# Reshaping an antibody against LSm3

A leucine on the target's helix lies where the heavy and light chains of our antibody meet, touched by both. The target is U6 snRNA-associated Sm-like protein LSm3, and the binder is an antibody Fv.

Target sequence: MGDKSNGNQERGQIAQPLDLVRLSLDERIYVKMRGDRELRGVLHAYDQHMNMILGEVEEIATIVDLDSPNPDQVQKVSRNIDMMYVRGDGVILVSPPMKA

Starting design: VH: EVQLVESGPALVKPTQTLTLTCSFSGFSLSTSVGWLSWIRQPPGKALEWLALIAYSSKDPYITYSSSLKTRLTISKDTSKSQVVLTMTNMDPVDTATYYCARLFILLLTGSVIFELWGRGTLVTVSS VL: QPVLTQPPSASGTPGQRVTISCSGSSSNIGNYGVSWYQQVPGTAPKLLIYGNSIRASGVPDRFSGSKSATSASLAISGLQSEDEADYYCAANGGSSTLIEVFGGGTKLTVL

Modelled complex:
């Protein structure tokens, strides 16, 4: 995919959005999902519909505590998942991870 | 917190080549994957997008502004974990503050969104 | 001809609602949507709105965005003195490439 024709990739092919996802194969990627869910994991596979398989996933979800005396308070809950299938229709955005 | 820092000369003479670098402040190692753009702004004028690089451990993907593509080169300096922009044949109209910005992709549309900007570096082109 | 056209200025008084328009085409705003950036004089731009109407982290809900097939609008309700800044819309340049174009900017004055 996306192989450049010259030896200097800096002036190479015009990139398309899916090309950036392809570059992240076998790399950690940040994925923001609908419903205030964020994922950081290794991108194992994806397709043209943005379905993805992520491994070593850290999921962060934002939860409103309805039992709190302060109903405006929110908290983030983290969990680790070994392998996760992500439906593309639930993905808002992707990026490189913000942390090292 | 992560900050982007632009570096380069404050003054360039006409016809010279400008070289700018973008690095992370307070953290010298970036991930093996990064998506960055350069944007400039002449004094008192609008923002103008220049170039984008998406790099990984493999070949990068690169896109340039169509009006400036013959003058621009963007690359990753693997030895210093920096992104480098080179612009040839500088002219006084190129006087501007130059920004680097980190981006994400809105996958439904493929839109590029500049989420984190550096503080910018002013480059004056004058004889 | 600029791809995205904004009024060069706008104004309002504290507490009022102000809108800033961004005129484009179906091939950019219609197909790819719009984002908005705030630039306080002397500082770098800051992301306000992306995906037409999604607020960036930390942006107050008095900022809102919307779009039609060829144009977009940024609305600021409950106008405050700190909202005095330049505002830029941005969109894909009308192709499948990763090329972004900014509008000419709108200087908002709080009277």
């Amino acid at each position: 995919m996306g192989d450049k024709s010259n030896g200097n990739q800096e002036r190479g092919q015009i990139a398309q959005p899916l090309d950036l996802v392809r570059l992240s194969l076998d790399e950690r990627i940040y994925v923001k999902m609908r419903g205030d869910r964020e994922l950081r994991g290794v991108l194992h596979a994806y397709d043209q519909h943005m379905n993805m398989i992520l491994g070593e996933v850290e999921e962060i979800a934002t939860i409103v505590d309805l039992d709190s005396p302060n109903p405006d308070q929110v908290q983030k809950v983290s969990r680790n998942i070994d392998m996760m299938y992500v439906r593309g229709d639930g993905v808002i955005l992707v990026s490189p991870p913000m942390k090292a | 917190e992560v900050q982007l820092v632009e570096s380069g000369p404050a003054l360039v003479k006409p016809t010279q080549t400008l070289t700018l670098t973008c690095s992370f402040s307070g953290f010298s190692l970036s991930t093996s994957v990064g998506w960055l753009s350069w944007i400039r702004q002449p004094p008192g004028k609008a923002l103008e997008w220049l170039a984008l690089i998406a790099y990984s451990s493999k070949d990068p993907y690169i896109t340039y502004s169509s009006s400036l593509k013959t003058r621009l080169t963007i690359s990753k300096d693997t030895s210093k974990s920096q992104v480098v922009l080179t612009m040839t044949n500088m002219d006084p109209v190129d006087t501007a503050t130059y920004y680097c910005a980190r981006l994400f992709i809105l996958l439904l549309t493929g839109s590029v969104i500049f989420e984190l900007w550096g503080r910018g570096t002013l480059v004056t082109v004058s004889s | 001809q600029p791809v995205l056209t904004q009024p060069p200025s706008a104004s309002g008084t504290p507490g009022q609602r102000v809108t800033i328009s961004c005129s484009g085409s179906s091939s950019n705003i219609g197909n790819y949507g719009v984002s908005w950036y705030q630039q306080v004089p002397g500082t770098a731009p800051k992301l306000l709105i992306y995906g037409n109407s999604i607020r960036a982290s930390g942006v107050p809900d008095r900022f809102s965005g919307s779009k039609s097939a060829t144009s977009a609008s940024l609305a600021i309700s409950g106008l405050q003195s700190e909202d005095e800044a330049d505002y830029y819309c941005a969109a894909n340049g009308g192709s499948s490439t990763l090329i972004e174009v900014f509008g000419g900017g709108t200087k908002l004055t709080v009277l």

Structures and binding effects alike are computed, not measured, and may be mistaken. Numbering is sequential along each chain, which makes our leucine target L20. Each round alters the template, the best design so far.

## Round 1: heavy-chain A54E, light-chain Y50F

Heavy-chain A54 rests against target L20, while light-chain Y50 touches target L93 and hydrogen-bonds to K32. Would you expect this variant to bind less or more avidly than the template?

Far less avidly, by prediction, so the template stays. No reliable bound arrangement emerges. A charge beside leucine could be costly, as could removing the tyrosine hydroxyl.

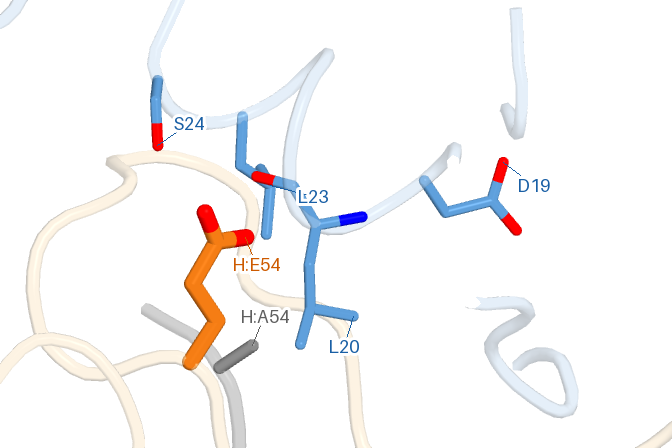
Heavy-chain A54E laid onto the earlier pose, with the old side chain gray, the new orange, and target D19, L20, L23 and S24 blue. These views use one predicted model apiece and draw its polar contacts as dashes; the text follows the consensus of the predictions, so the two can differ.

## Round 2: heavy-chain S56N and D59S

Heavy-chain S56 sits against target L23, which heavy-chain D59 only grazes. Are these substitutions tolerated without loss of affinity?

Yes, predicted affinity is about unchanged, and the template stands. The asparagine hydrogen-bonds to the backbone of target L23, while the new serine finds no lasting partner. The antibody shifts and loses contacts with target E27 and L20, perhaps cancelling the gain.

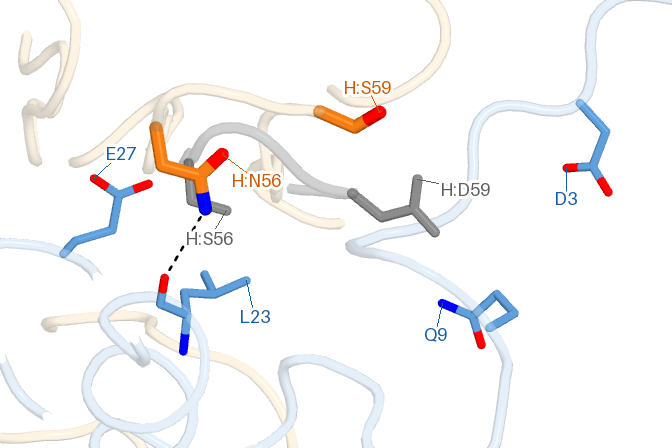
Heavy-chain S56N and D59S with target L23 and E27.

## Round 3: heavy-chain S32Y and Y61F

Heavy-chain S32 hydrogen-bonds to target E27, and heavy-chain Y61 lies against target A15, D19 and L23. If the template acquires both substitutions, which way would binding move?

Downward, the prediction says, so neither is kept. The new tyrosine touches target P96 in place of bonding to E27, and the phenylalanine loses target A15. Either loss could matter.

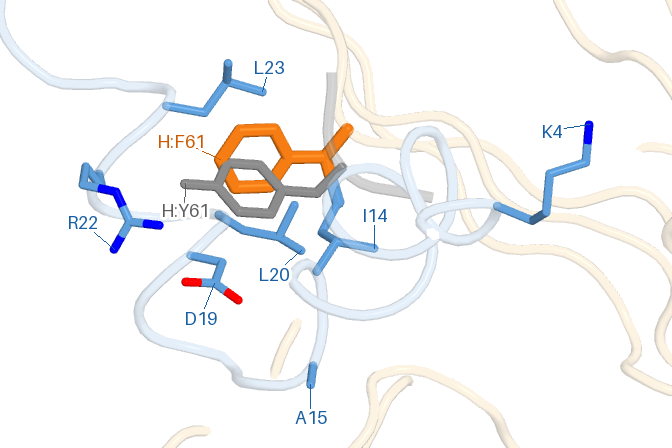
Heavy-chain Y61F with target A15, D19 and L23.

## Round 4: heavy-chain P60D and F104E

Heavy-chain P60 has no consistent target contact, while heavy-chain F104 lies on L93 and S95 of the target strand. Can you tell me whether the variant binds less or more avidly?

More avidly, as modelled, and it becomes the template. The glutamate keeps the ring's partners, the aspartate brushes target K4, S5 and L23, and heavy-chain F27 gains target K99. Negative charge may suit the nearby lysines, but neither substitution is tested alone.

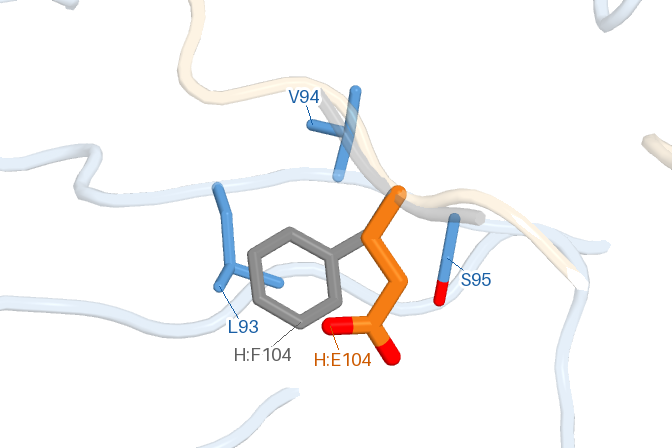
Heavy-chain F104E with target L93, V94 and S95.

## Round 5: heavy-chain S57N and D59K

Heavy-chain S57 hydrogen-bonds to target E27, and heavy-chain D59 skims target K4 and L23. Does affinity survive this pair?

Yes, computed affinity hardly changes, and the template remains. The asparagine loses the bond, and the lysine only grazes target Q9 and L23. That hydrogen bond seems dispensable.

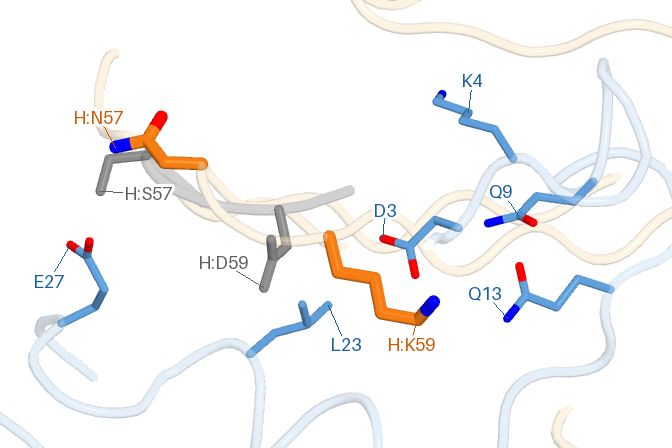
Heavy-chain S57N and D59K with target K4, Q9, L23 and E27.

## Round 6: heavy-chain E104F and L107I

Heavy-chain E104 contacts target L93 and S95, and heavy-chain L107 nestles among target M50, V91 and V94. Suppose both change: where does binding go?

Upward, by prediction, giving a new template. The restored phenylalanine adds target Y30. The isoleucine adds target I92, with a backbone hydrogen bond also seen in the starting design. A better hydrophobic fit along the strand plausibly outweighs contacts lost at target I14, A15 and D19, though we cannot divide the credit.

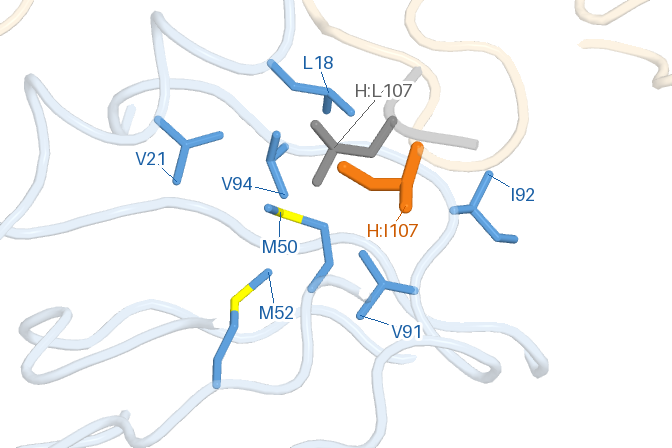
Heavy-chain L107I with target M50, V91, I92 and V94.

## Round 7: heavy-chain L103K and L106R

Heavy-chain L103 lightly touches target L20 and S95, while heavy-chain L106 covers target I92 and L93. Is the variant a less or more avid binder?

Much less avid, as computed, and it is dropped. The lysine merely skims target S95 and P96, and the arginine keeps target L93 but loses I92. The antibody shifts, and heavy-chain D60 gains a salt bridge to target R11. Even so, charged side chains probably replace these leucines poorly beside a greasy strand.

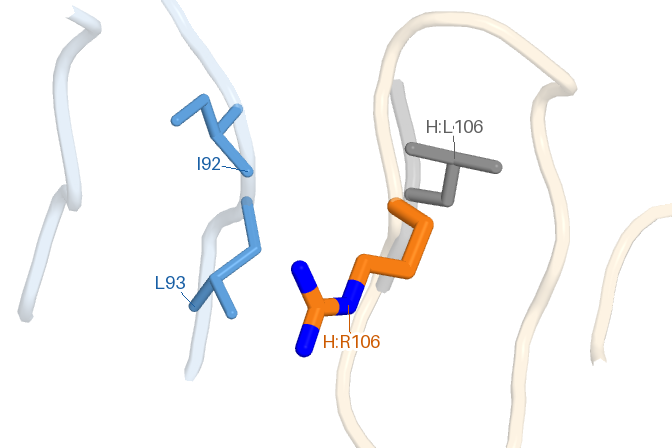
Heavy-chain L106R with target I92 and L93.

## Round 8: heavy-chain I105P and L106K

Heavy-chain I105 touches target P17 and L20 and hydrogen-bonds, backbone to backbone, with V94. Heavy-chain L106 covers target I92 and L93. Can both be replaced without losing affinity?

No, predicted affinity falls steeply, and the template stays. With no trustworthy pose, we can only infer why. Proline lacks the amide hydrogen used in strand pairing, and lysine brings charge to a hydrophobic surface.

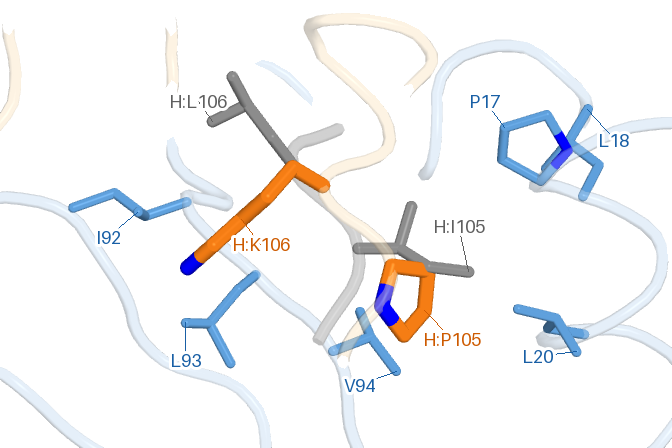
Heavy-chain I105P and L106K with target P17, L20, I92, L93 and V94.

## Round 9: heavy-chain S57L and I107R

Heavy-chain S57 bonds to target E27, and heavy-chain I107 sits among target M50, V91, I92 and V94. In which direction would these substitutions move binding?

Probably nowhere: the prediction stays flat, and neither is adopted. The leucine only brushes target E27. The arginine keeps target M50, V91 and the backbone bond to I92, and hydrogen-bonds to the backbone of G88. Its flexible stem may supply packing while its tip finds a polar partner.

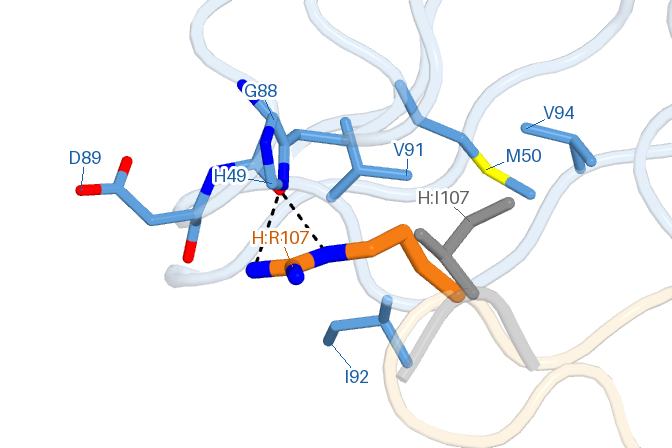
Heavy-chain I107R with target M50, G88, V91 and I92.

## Round 10: heavy-chain S56D, light-chain Y32D

Heavy-chain S56 rests on target L23, and light-chain Y32 just reaches target Q16. Would you call this variant less or more avid than the template?

Far less, in the model, so it is discarded. The heavy-chain aspartate still meets target L23, the light-chain one has no stable partner, and heavy-chain S57 loses its bond to target E27. Repulsion from that glutamate may contribute, as may losing the tyrosine.

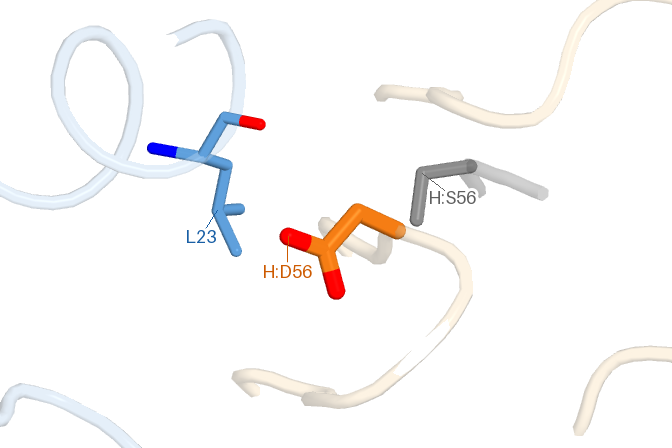
Heavy-chain S56D with target L23.

## Round 11: heavy-chain G110L, light-chain S96E

Heavy-chain G110 grazes target P17 and L18, and light-chain S96 contacts target I14. Is this pair accepted at no cost in affinity?

No, predicted affinity drops, and the template holds. The leucine settles on target L18, but the glutamate trades target I14 for faint contact with A15 and Q16. Light-chain Y50 also loses target L93, so the losses may exceed the gain.

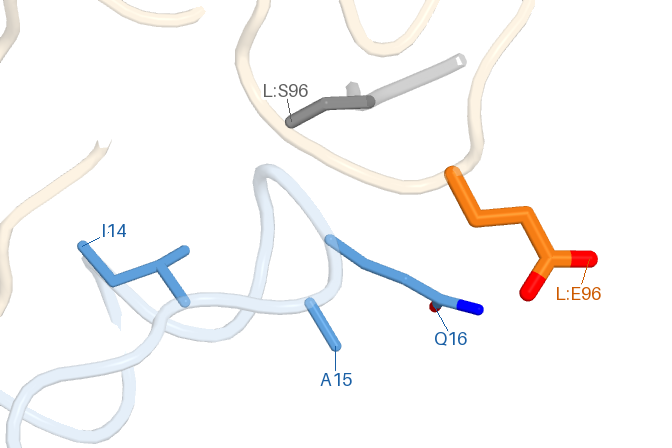
Light-chain S96E with target I14, A15 and Q16.

## Round 12: heavy-chain V112L, light-chain T97V

Heavy-chain V112 skims target P17, and light-chain T97 skims target A15. Were the template to take both substitutions, how would binding respond?

It is predicted to fall sharply, so neither is kept. The leucine makes no lasting contact, and the valine brushes target Q9 and A15. The contacts do not explain so large a drop.

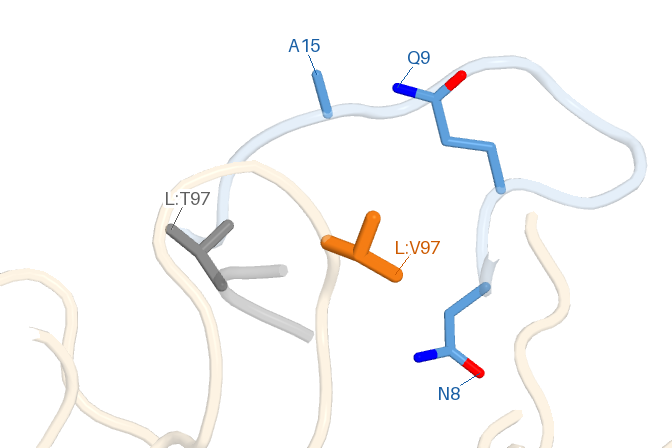
Light-chain T97V, with the old binder laid onto the new pose, beside target N8, Q9 and A15.

## Round 13: heavy-chain R102G and I107V

Heavy-chain R102 touches target M98 and hydrogen-bonds to the backbone of P96. Heavy-chain I107 contacts target M50, V91, I92 and V94. Does the variant bind less or more avidly?

More avidly, by prediction, and it becomes the template. The valine keeps the isoleucine's partners and backbone bond and adds target L18. The glycine makes no consistent contact, but heavy-chain F24 now meets target M98. Together, the smaller residues may let the surfaces settle closer.

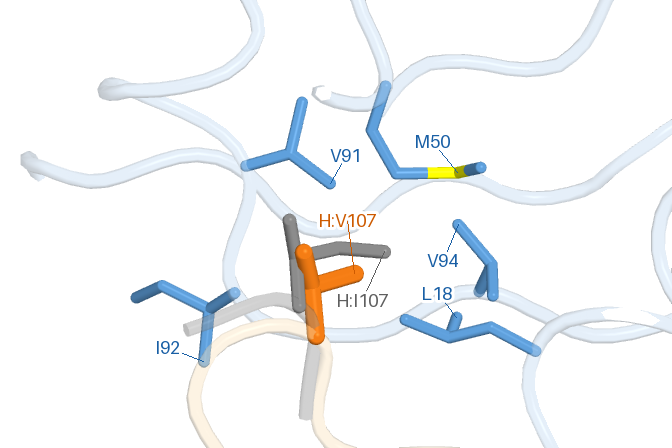
Heavy-chain I107V with target L18, M50, V91, I92 and V94.

## Round 14: heavy-chain D59K, light-chain G33Y

Heavy-chain D59 grazes target L23, and light-chain G33 has no regular partner. Are these substitutions tolerated with affinity intact?

No, modelled affinity declines, and the template stays. Neither gains a contact, and the antibody shifts, losing some packing on target L18, L20 and V21. D59K was tolerated in round 5, so suspicion falls on the bulky tyrosine, although that template differed.

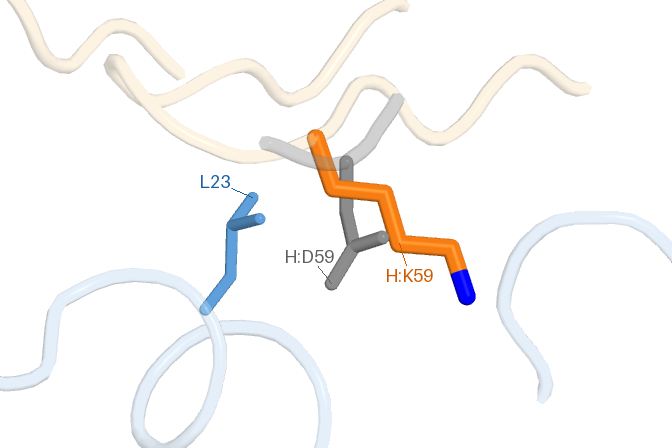
Heavy-chain D59K with target L23.

## Round 15: heavy-chain A54M and Y61Q

Heavy-chain A54 touches target L20, and heavy-chain Y61 touches target I14 and L20. Imagine both replaced: which way does binding move?

Downward, as computed, so the pair is set aside. The methionine adds target L23, but the glutamine keeps only target I14. The pose changes, and heavy-chain W35 loses target L20. Reduced aromatic cover on that leucine is a plausible cause.

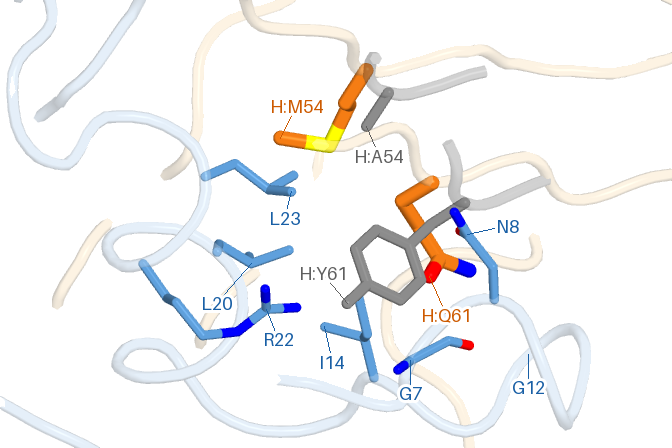
Heavy-chain A54M and Y61Q with target I14, L20 and L23.

## Round 16: heavy-chain L103D and V107F

Heavy-chain L103 brushes target S95 and P96, while heavy-chain V107 sits among target L18, M50, V91, I92 and V94. Will you tell me whether this variant binds less or more avidly?

Far less avidly, by prediction, and the template stands. The aspartate has no steady partner, and the antibody shifts. The phenylalanine contacts only target L93 and loses the backbone bond to I92. A rigid ring may not fit where flexible arginine did, though the aspartate could also be responsible.

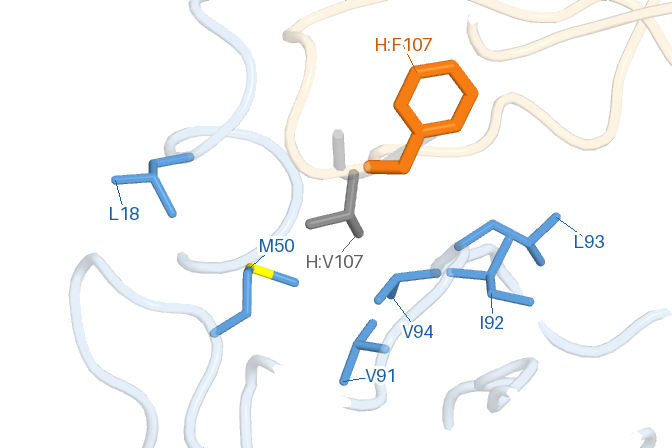
Heavy-chain V107F with target L18, M50, I92 and L93.

## What the target asks of a binder

The best design comes from round 13 and is predicted to bind far better than the start. It carries heavy-chain P60D, R102G and L107V.

Final design: VH: EVQLVESGPALVKPTQTLTLTCSFSGFSLSTSVGWLSWIRQPPGKALEWLALIAYSSKDDYITYSSSLKTRLTISKDTSKSQVVLTMTNMDPVDTATYYCAGLFILVLTGSVIFELWGRGTLVTVSS VL: QPVLTQPPSASGTPGQRVTISCSGSSSNIGNYGVSWYQQVPGTAPKLLIYGNSIRASGVPDRFSGSKSATSASLAISGLQSEDEADYYCAANGGSSTLIEVFGGGTKLTVL

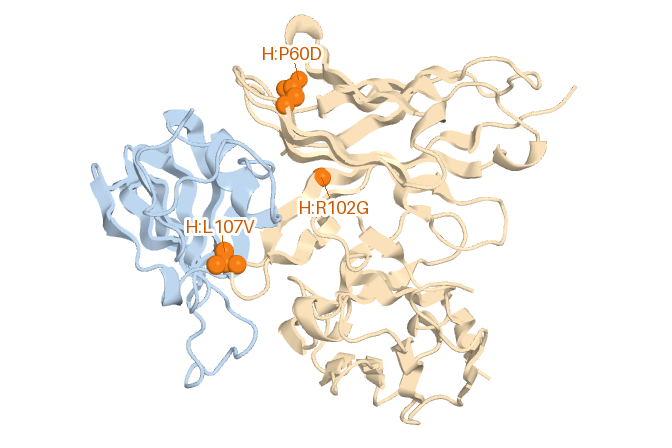
The final complex, with the target pale blue, the binder pale orange and side chains that differ from the start as orange spheres.

The predictions favor a hydrophobic heavy-chain CDR3 loop running along target I92 to S95. Heavy-chain F104, I105, L106 and V107 supply the packing, with I105 and V107 also making backbone hydrogen bonds. At heavy-chain 107 they favor compact, branched valine or isoleucine, with arginine tolerated. Glycine at heavy-chain 102 and aspartate at 60 belong to favored pairs, though neither is tested alone.

Around target L20, they favor aromatic heavy-chain W35 and Y61, small heavy-chain A54 and aliphatic light-chain L98, while heavy-chain S32 offers a hydroxyl to target E27.

They discourage charge at heavy-chain 54, 103 and 106, an acid at 56, proline at 105 and a ring at 107. Each warning rests on paired substitutions, and round 12 suggests that even conservative changes at the rim deserve caution.